Client: What is the target, and where does the binder sit?

Consultant: It is a DNA-binding protein from Candidatus Shapirobacteria, or possibly one domain of it. The site spans several strands, nearby loops and the C-terminal helix. Every structure and effect here is predicted, and none is measured.

Client: The target sequence is: MIKPEKGIFFDGHIFDAHKFVSDIIRTADESIILIDNYIDDSVLTLFSKRNRNVRVTIFTKEISKQLSLDMDKYNTRYPLIKAIEFKHSHDRFLIIDNKEVYHFGASLKDLCKKWVAFSKFDKEAFNLLDKLEQL

The starting minibinder, of 67 residues, is: SLLRDMKRVVKKARKLLKDGKFEEFDKLMEEEEAELMEKYKDNEEYQAEIAFFFSMLKFEKVNILLQ

Modelled complex:
């Protein structure tokens, strides 16, 4: 049975949590997809750590005027990020290269400010759900 | 046992997704995860497995909707 990786970010350790997410972003070779309903400039800044040719798409419930302004500022300095309205998820997912999936217990803007759990799995882990269903 | 509990939840959850009943799926996820976390509140390894399985199920919905 494949066991999930688990991690804990300690409240008050902003630098460590930021480094952890930045390190994940640096592992991407092709694409990053973020699903998170609460996006601000601090979240956008995390993507500046990505490799040059990595595409980033953010799915969020609402593209507010403030988010649009923040993305315009980001996109003048850094490789472009796309945002798409997506109202069907209440969960936070970070998807690396369409293969590794991170599920966070808090929005990325809050990871540095409180204790947050996460789960990590890859697409092969879904074979486990198939096997469980067949028992 | 946790295996039996998760088998029941996975089967129900996937049927709801197949039938396009996404609001019922969301309710099932919230209610069953809370119930199983309370049932196994003294077993941290099982709590990790519960979180893992529910994360995968929640991602299955997202994967369907993004296609």
């Amino acid at each position: 049975m494949i066991k999930p990786e688990k991690g804990i970010f300690f409240d008050g350790h902003i630098f460590d949590a930021h480094k952890f997410v930045s390190d994940i972003i640096r592992t991407a070779d092709e694409s990053i997809i973020l699903i998170d309903n609460y996006i601000d400039d601090s979240v956008l800044t995390l993507f500046s750590k990505r490799n040059r040719n990595v595409r980033v798409t953010i799915f969020t419930k609402e593209i507010s005027k403030q988010l649009s302004l923040d993305m315009d500022k980001y996109n003048t300095r850094y490789p472009l990020i796309k945002a798409i309205e997506f109202k069907h998820s209440h969960d936070r997912f970070l998807i690396i290269d369409n293969k590794e999936v991170y599920h966070f217990g808090a929005s990325l803007k809050d990871l540095c400010k409180k204790w947050v759990a996460f789960s990590k799995f890859d697409k092969e882990a879904f074979n486990l759900l198939d096997k469980l269903e067949q028992l | 046992s946790l295996l039996r509990d998760m088998k029941r939840v996975v089967k129900k959850a996937r049927k709801l997704l197949k039938d396009g009943k996404f609001e019922e799926f969301d309710k099932l996820m919230e209610e069953e995860e809370a119930e199983l976390m309370e049932k196994y509140k003294d077993n941290e390894e099982y709590q990790a497995e519960i979180a893992f399985f529910f994360s995968m199920l929640k991602f299955e919905k997202v994967n369907i909707l993004l296609q």

What do L3M and A51S do?

Consultant: Binder Leu3, in helix 1, grazes target Leu132, and Ala51, in helix 3, grazes target Ser119. The variant scores about level with the start, which remains the current lead. Met3 rests more fully on Leu132, apparently to little effect, while Ser51 still only brushes Ser119.

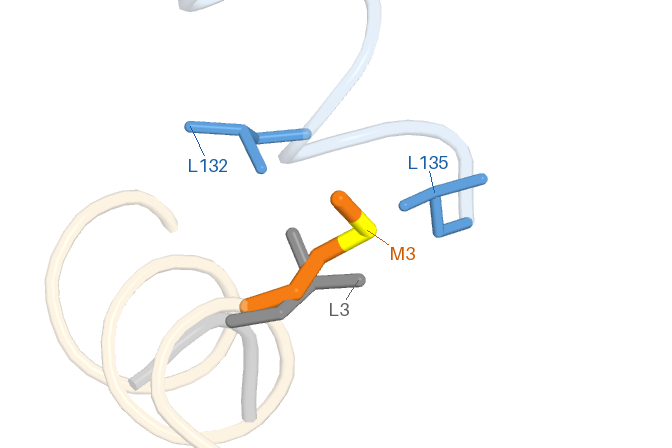
L3M near target Leu132 and Leu135, with the old side chain gray, the new one orange and target residues blue. In every panel, a dashed line is a polar contact in that particular model; some don't hold up in repeat predictions, and the text doesn't count them.

Client: What about L3F, E49K and F59N?

Consultant: Leu3 grazes target Leu132, Glu49 touches target Met1, and binder Phe59 nestles among target Phe93, Ile95, Val101, Phe121 and Phe126. The predicted loss is large, and the binder has no reliable placement. A polar asparagine probably suits that greasy pocket poorly, though the other substitutions may contribute.

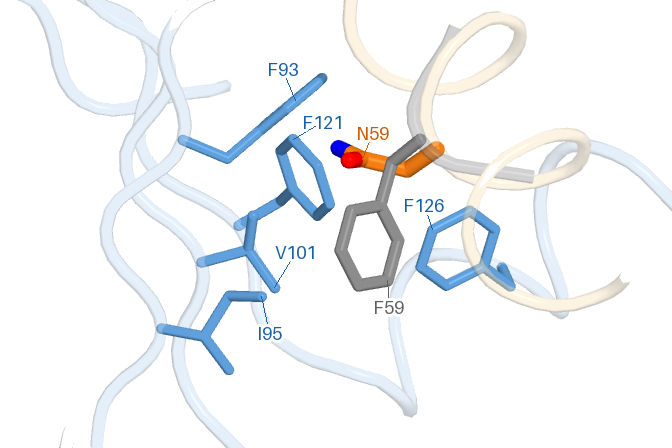
F59N overlaid on the earlier pose, among target Phe93, Ile95, Val101, Phe121 and Phe126.

Client: And F52Y with F59L?

Consultant: Phe52 lies against target Pro4, Phe121 and Leu128, and Phe59 occupies that pocket. This pair scores below the start. Tyr52 loses Leu128 and Leu59 loses target Ile95, suggesting that leucine fills the pocket less completely.

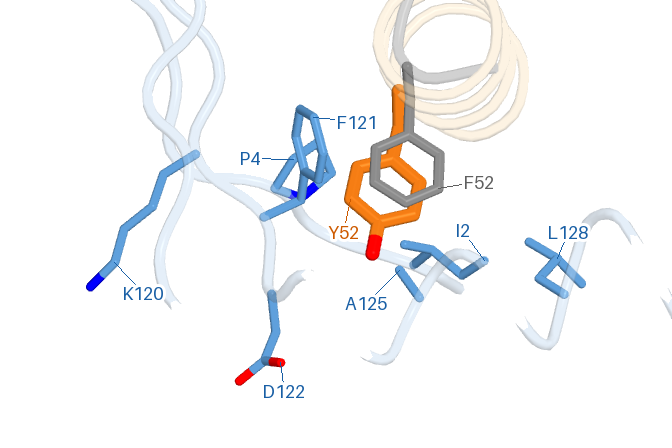
F52Y near target Pro4, Phe121 and Leu128.

Client: How do E60G and L66Q fare?

Consultant: Glu60 leans on target Phe126, and Leu66 on the target's own Phe59 and Phe86. The variant comes out far behind in the prediction, with its position uncertain. Glycine may loosen helix 3, while glutamine offers the aromatic rings less nonpolar surface.

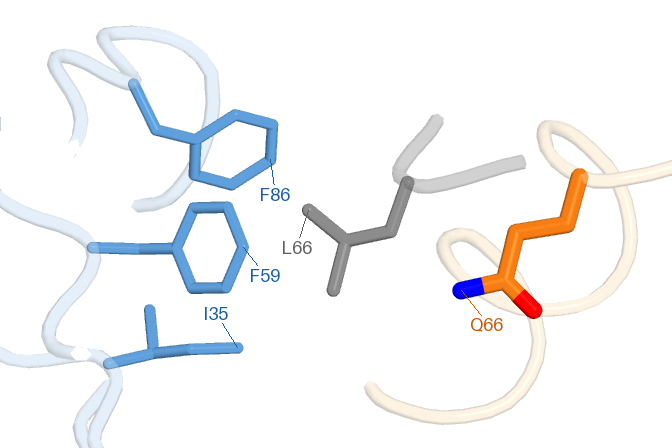
L66Q overlaid on the earlier pose, near target Ile35, Phe59 and Phe86.

Client: What of E45A with L66G?

Consultant: Glu45 forms a salt bridge with target Lys3, and Leu66 covers those same rings. This is a predicted loss. No dependable arrangement emerges, but removing both a charge pair and hydrophobic cover could explain it.

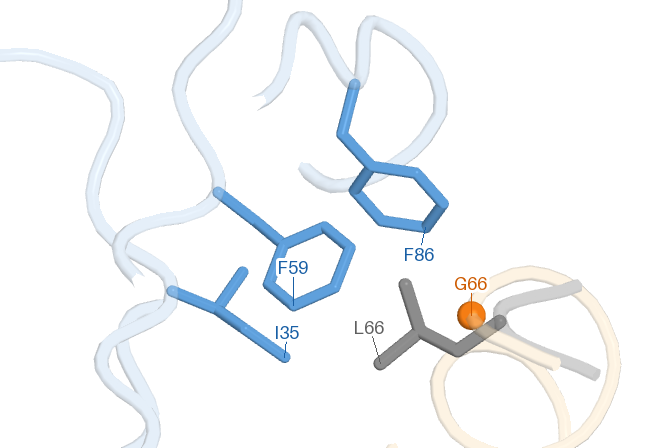
L66G near target Ile35, Phe59 and Phe86.

Client: And V10F with K58R?

Consultant: Val10 touches target Leu132 and Glu133, while Lys58 pairs with target Asp91. The variant scores below the start, and its contacts are unclear. Arginine keeps the charge, so crowding by phenylalanine is a plausible, unproven cause.

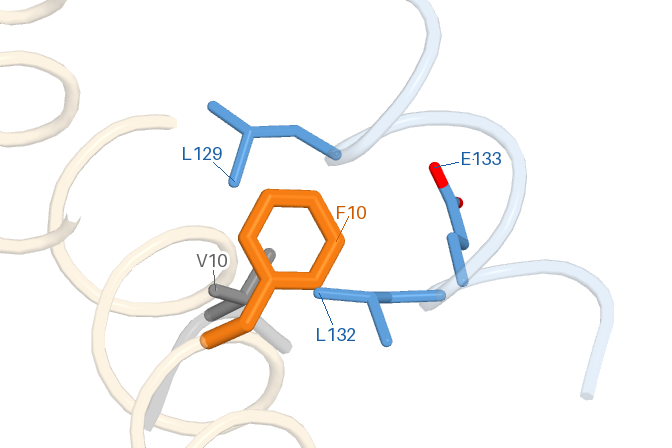
V10F near target Leu129, Leu132 and Glu133.

Client: What happens with F59E and K61E?

Consultant: Binder Phe59 fills the hydrophobic pocket, and Lys61 hydrogen-bonds to the backbone of target His88. A large predicted loss follows, without a trustworthy complex. Burying a carboxylate is probably costly, and Glu61 cannot donate lysine's hydrogen bond.

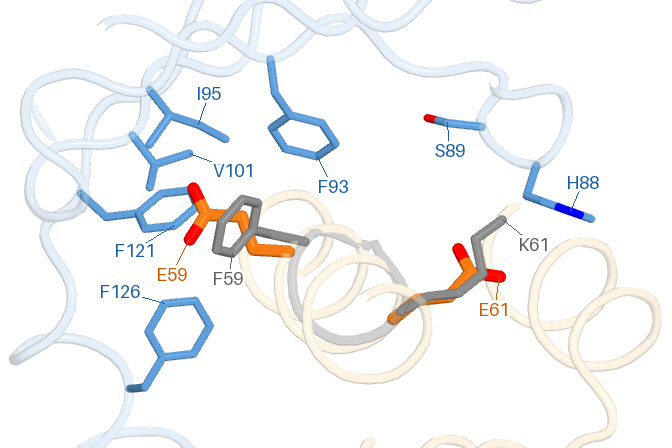
F59E and K61E overlaid on the earlier pose, near target His88, Phe93, Phe121 and Phe126.

Client: How about Q47N and K58Q?

Consultant: Gln47 has no lasting target contact, while Lys58 bridges to target Asp91. This step comes out behind in the prediction. Placement is uncertain; the missing charge may matter, as may asparagine's weaker preference for helices.

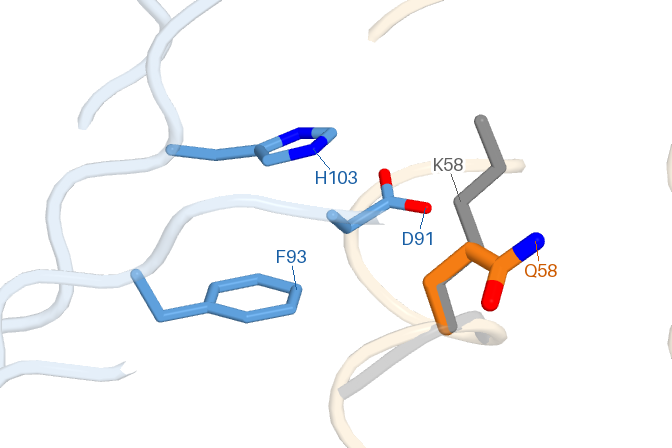
K58Q near target Asp91, Phe93 and His103.

Client: And L3P, E45K and V62Q?

Consultant: Leu3 skims target Leu132, Glu45 pairs with target Lys3, and Val62 meets target Ile35 and Phe93. The trio scores far below the start, with no convincing fit. Proline could disturb helix 1, lysine could repel Lys3, and glutamine may be too long and polar for valine's niche.

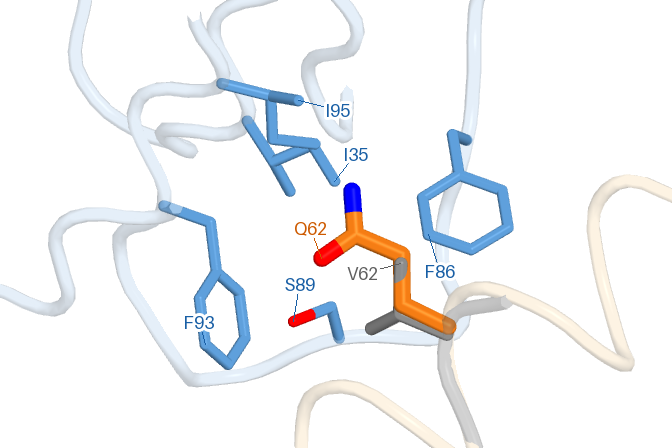
V62Q overlaid on the earlier pose, near target Ile35, Phe86 and Phe93.

Client: What do K7V and F52L do?

Consultant: Lys7 touches target Leu132 and Leu135, hydrogen-bonding to the latter's backbone; Phe52 contacts target Pro4, Phe121 and Leu128. The pair comes out ahead in the prediction and becomes the current lead. Val7 keeps both its leucine neighbours, and binder Lys11 takes over the backbone bond. Leu52 meets target Ile2, Pro4 and Phe121, while binder Glu45 loses its salt bridge. Smaller nonpolar side chains may seat the helices better, though neither substitution can be credited alone.

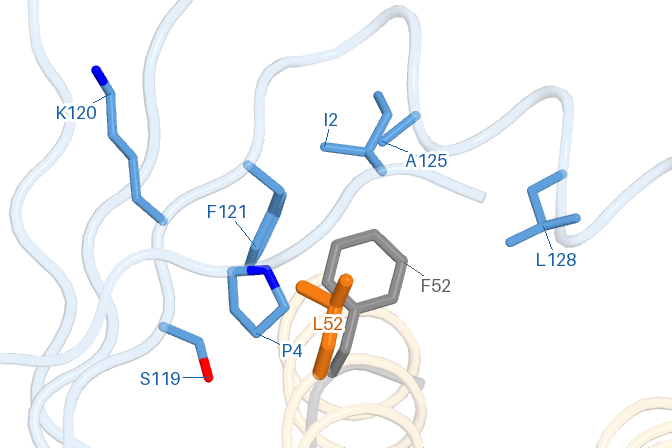
F52L near target Ile2, Pro4, Phe121 and Leu128.

Client: From there, what about A51N, S55L and E60Y?

Consultant: Ala51 brushes target Ser119, Ser55 hydrogen-bonds to target His103 and Ser119, and Glu60 rests on target Phe126 and Leu129. The result scores below the current lead. Asn51 and Tyr60 keep their neighbours, but Leu55 touches His103 without either hydrogen bond, and binder Val62 leaves target Ile35 and Phe93. Those losses may outweigh a new bond from binder Asn63 to target Lys123.

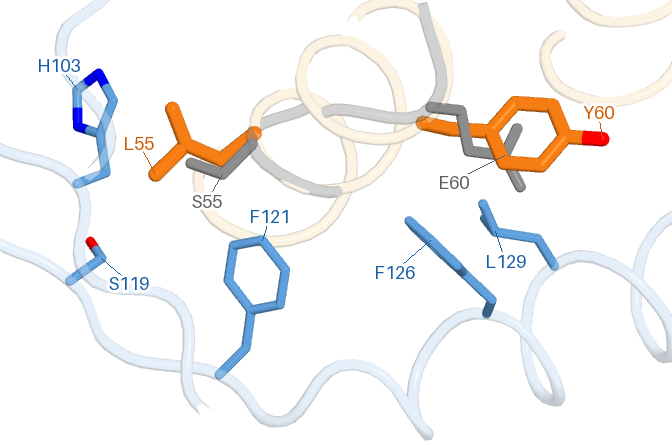
S55L and E60Y near target His103, Ser119, Phe126 and Leu129.

Client: And V7Y with E49F?

Consultant: Val7 sits on target Leu132 and Leu135, and Glu49 on target Met1. This step brings a predicted loss. Phe49 adds target Leu128, but Tyr7 trades Leu132 for target Glu133, and binder Lys11 loses its backbone bond. The bulky tyrosine may displace helix 1.

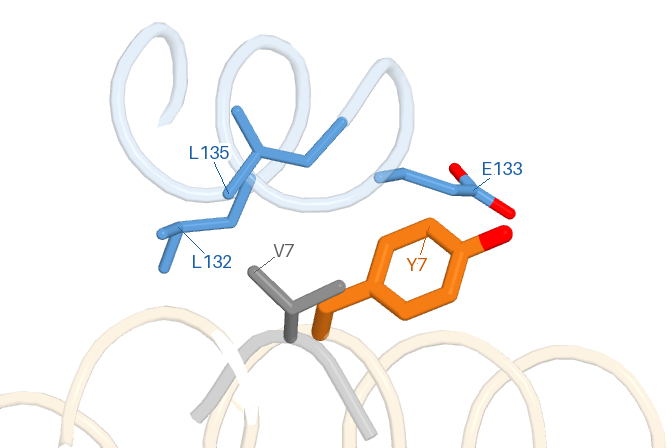
V7Y near target Leu132, Glu133 and Leu135.

Client: How do S55Q and K61Y fare?

Consultant: Ser55 bonds to target His103 and Ser119, and Lys61 to the backbone of target His88. The variant falls behind in the prediction. Gln55 keeps only the Ser119 bond, Tyr61 touches His88 without bonding, and binder Leu66 loses target Phe86. Serine's short reach may suit its polar partners better.

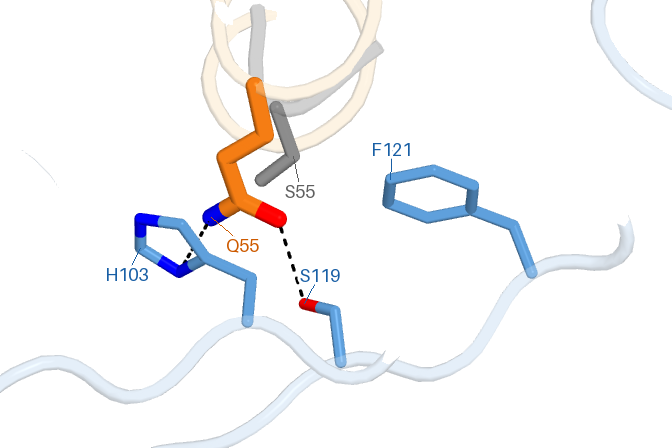
S55Q near target His103, Ser119 and Phe121.

Client: What of M56A, V62T and L65Q?

Consultant: Met56 contacts target Phe121, Ala125, Phe126 and Leu129; Val62 meets target Ile35 and Phe93; Leu65 lies on target Phe86 and His88. The combination scores above the current lead and replaces it. Ala56 only grazes methionine's partners, Thr62 touches Phe86 and Phe93, and Gln65 keeps leucine's neighbours. Binder Ser55 gains target Phe121, although the binder's Lys58 salt bridge and Lys61 hydrogen bond disappear. Less bulk might let helix 3 settle, but the contacts do not clearly explain the gain.

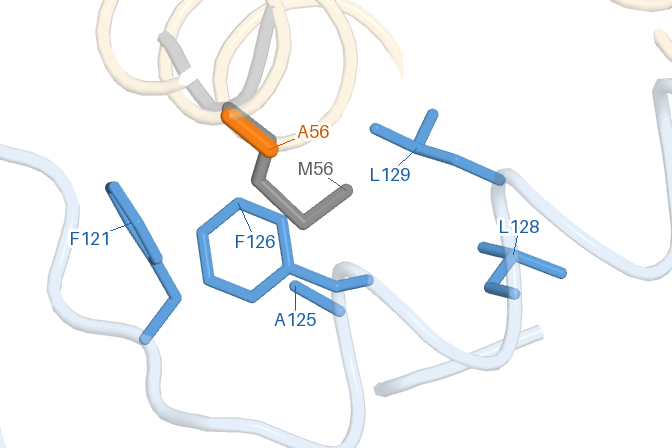
M56A near target Phe121, Ala125, Phe126 and Leu129.

Client: And R14I with A56I?

Consultant: Arg14 lies on target Leu129 and forms salt bridges with target Asp130 and Glu133; Ala56 lightly touches the adjoining hydrophobic surface. The predicted loss is large, leaving no credible docking. Isoleucine cannot replace those bridges, and its branched side chain may also crowd position 56.

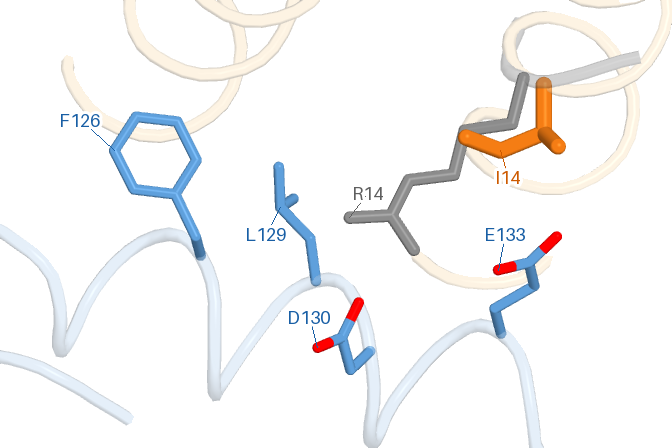
R14I overlaid on the earlier pose, near target Leu129, Asp130 and Glu133.

Client: What happens with F53V and N63M?

Consultant: Phe53 covers target Leu129 and Leu132, while Asn63 has no persistent partner. This is a predicted gain, and both substitutions carry forward. Val53 keeps Leu129, and Met63 just reaches target Ile35 and Ile95. Binder Ala56 now rests on Leu129 and binder Thr62 on Ile35, so removing the ring may allow a closer fit, though methionine could also help.

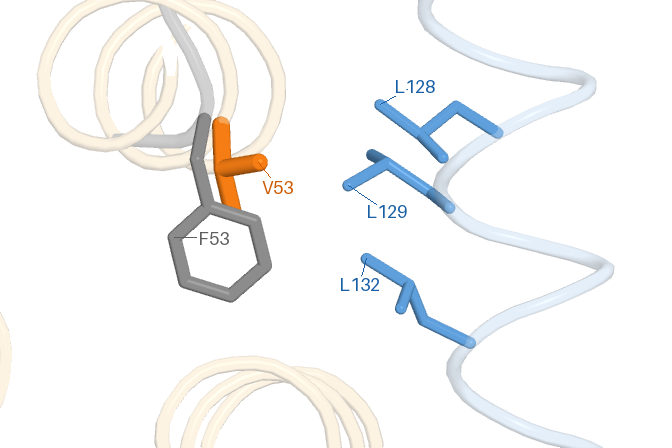
F53V near target Leu128, Leu129 and Leu132.

Client: How about Q65P and L66N?

Consultant: Gln65 touches target Phe86 and His88, and Leu66 touches target Phe59 and Phe86. The pair scores below the current lead. Neither new residue holds a target contact, although binder Gln67 picks up His88. Proline probably frays the helix end, and asparagine is a poor match for aromatic rings.

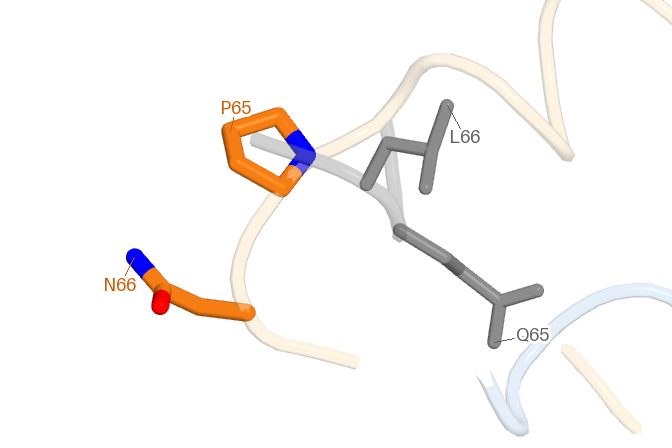
Q65P and L66N, with the old binder overlaid on the new pose.

Client: Which design is best overall?

Consultant: The one carrying K7V, F52L, F53V, M56A, V62T, N63M and L65Q. It scores far above the start, and its interface is predicted with confidence.

Its sequence is: SLLRDMVRVVKKARKLLKDGKFEEFDKLMEEEEAELMEKYKDNEEYQAEIALVFSALKFEKTMIQLQ

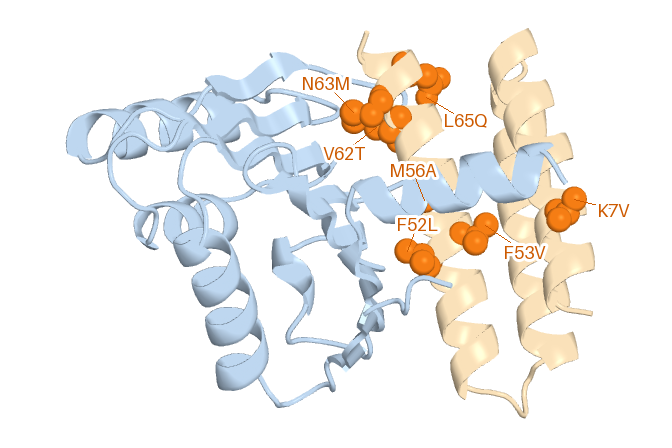
The final complex, with the target pale blue, the binder pale orange and side chains that differ from the start as orange spheres.

Client: So what does this target want from a binder?

Consultant: The substitutions come in groups, so individual roles are inferred. On binder helix 3, the predictions favor phenylalanine at 59 for the hydrophobic pocket, leucine at 66 against target Phe59 and Phe86, and a small hydrogen-bonding serine at 55 beside target His103 and Ser119. On helix 1, they favor arginine at 14, facing target Asp130 and Glu133.

Around those anchors, they favor modest nonpolar side chains: valine at 7, 10 and 53, leucine at 52 and alanine at 56. Threonine at 62, methionine at 63 and glutamine at 65 fit alongside them. They disfavor polar replacements at 59 or 66, rings at 7 or 10, longer side chains at 55, and glycine or proline in the contacting helices.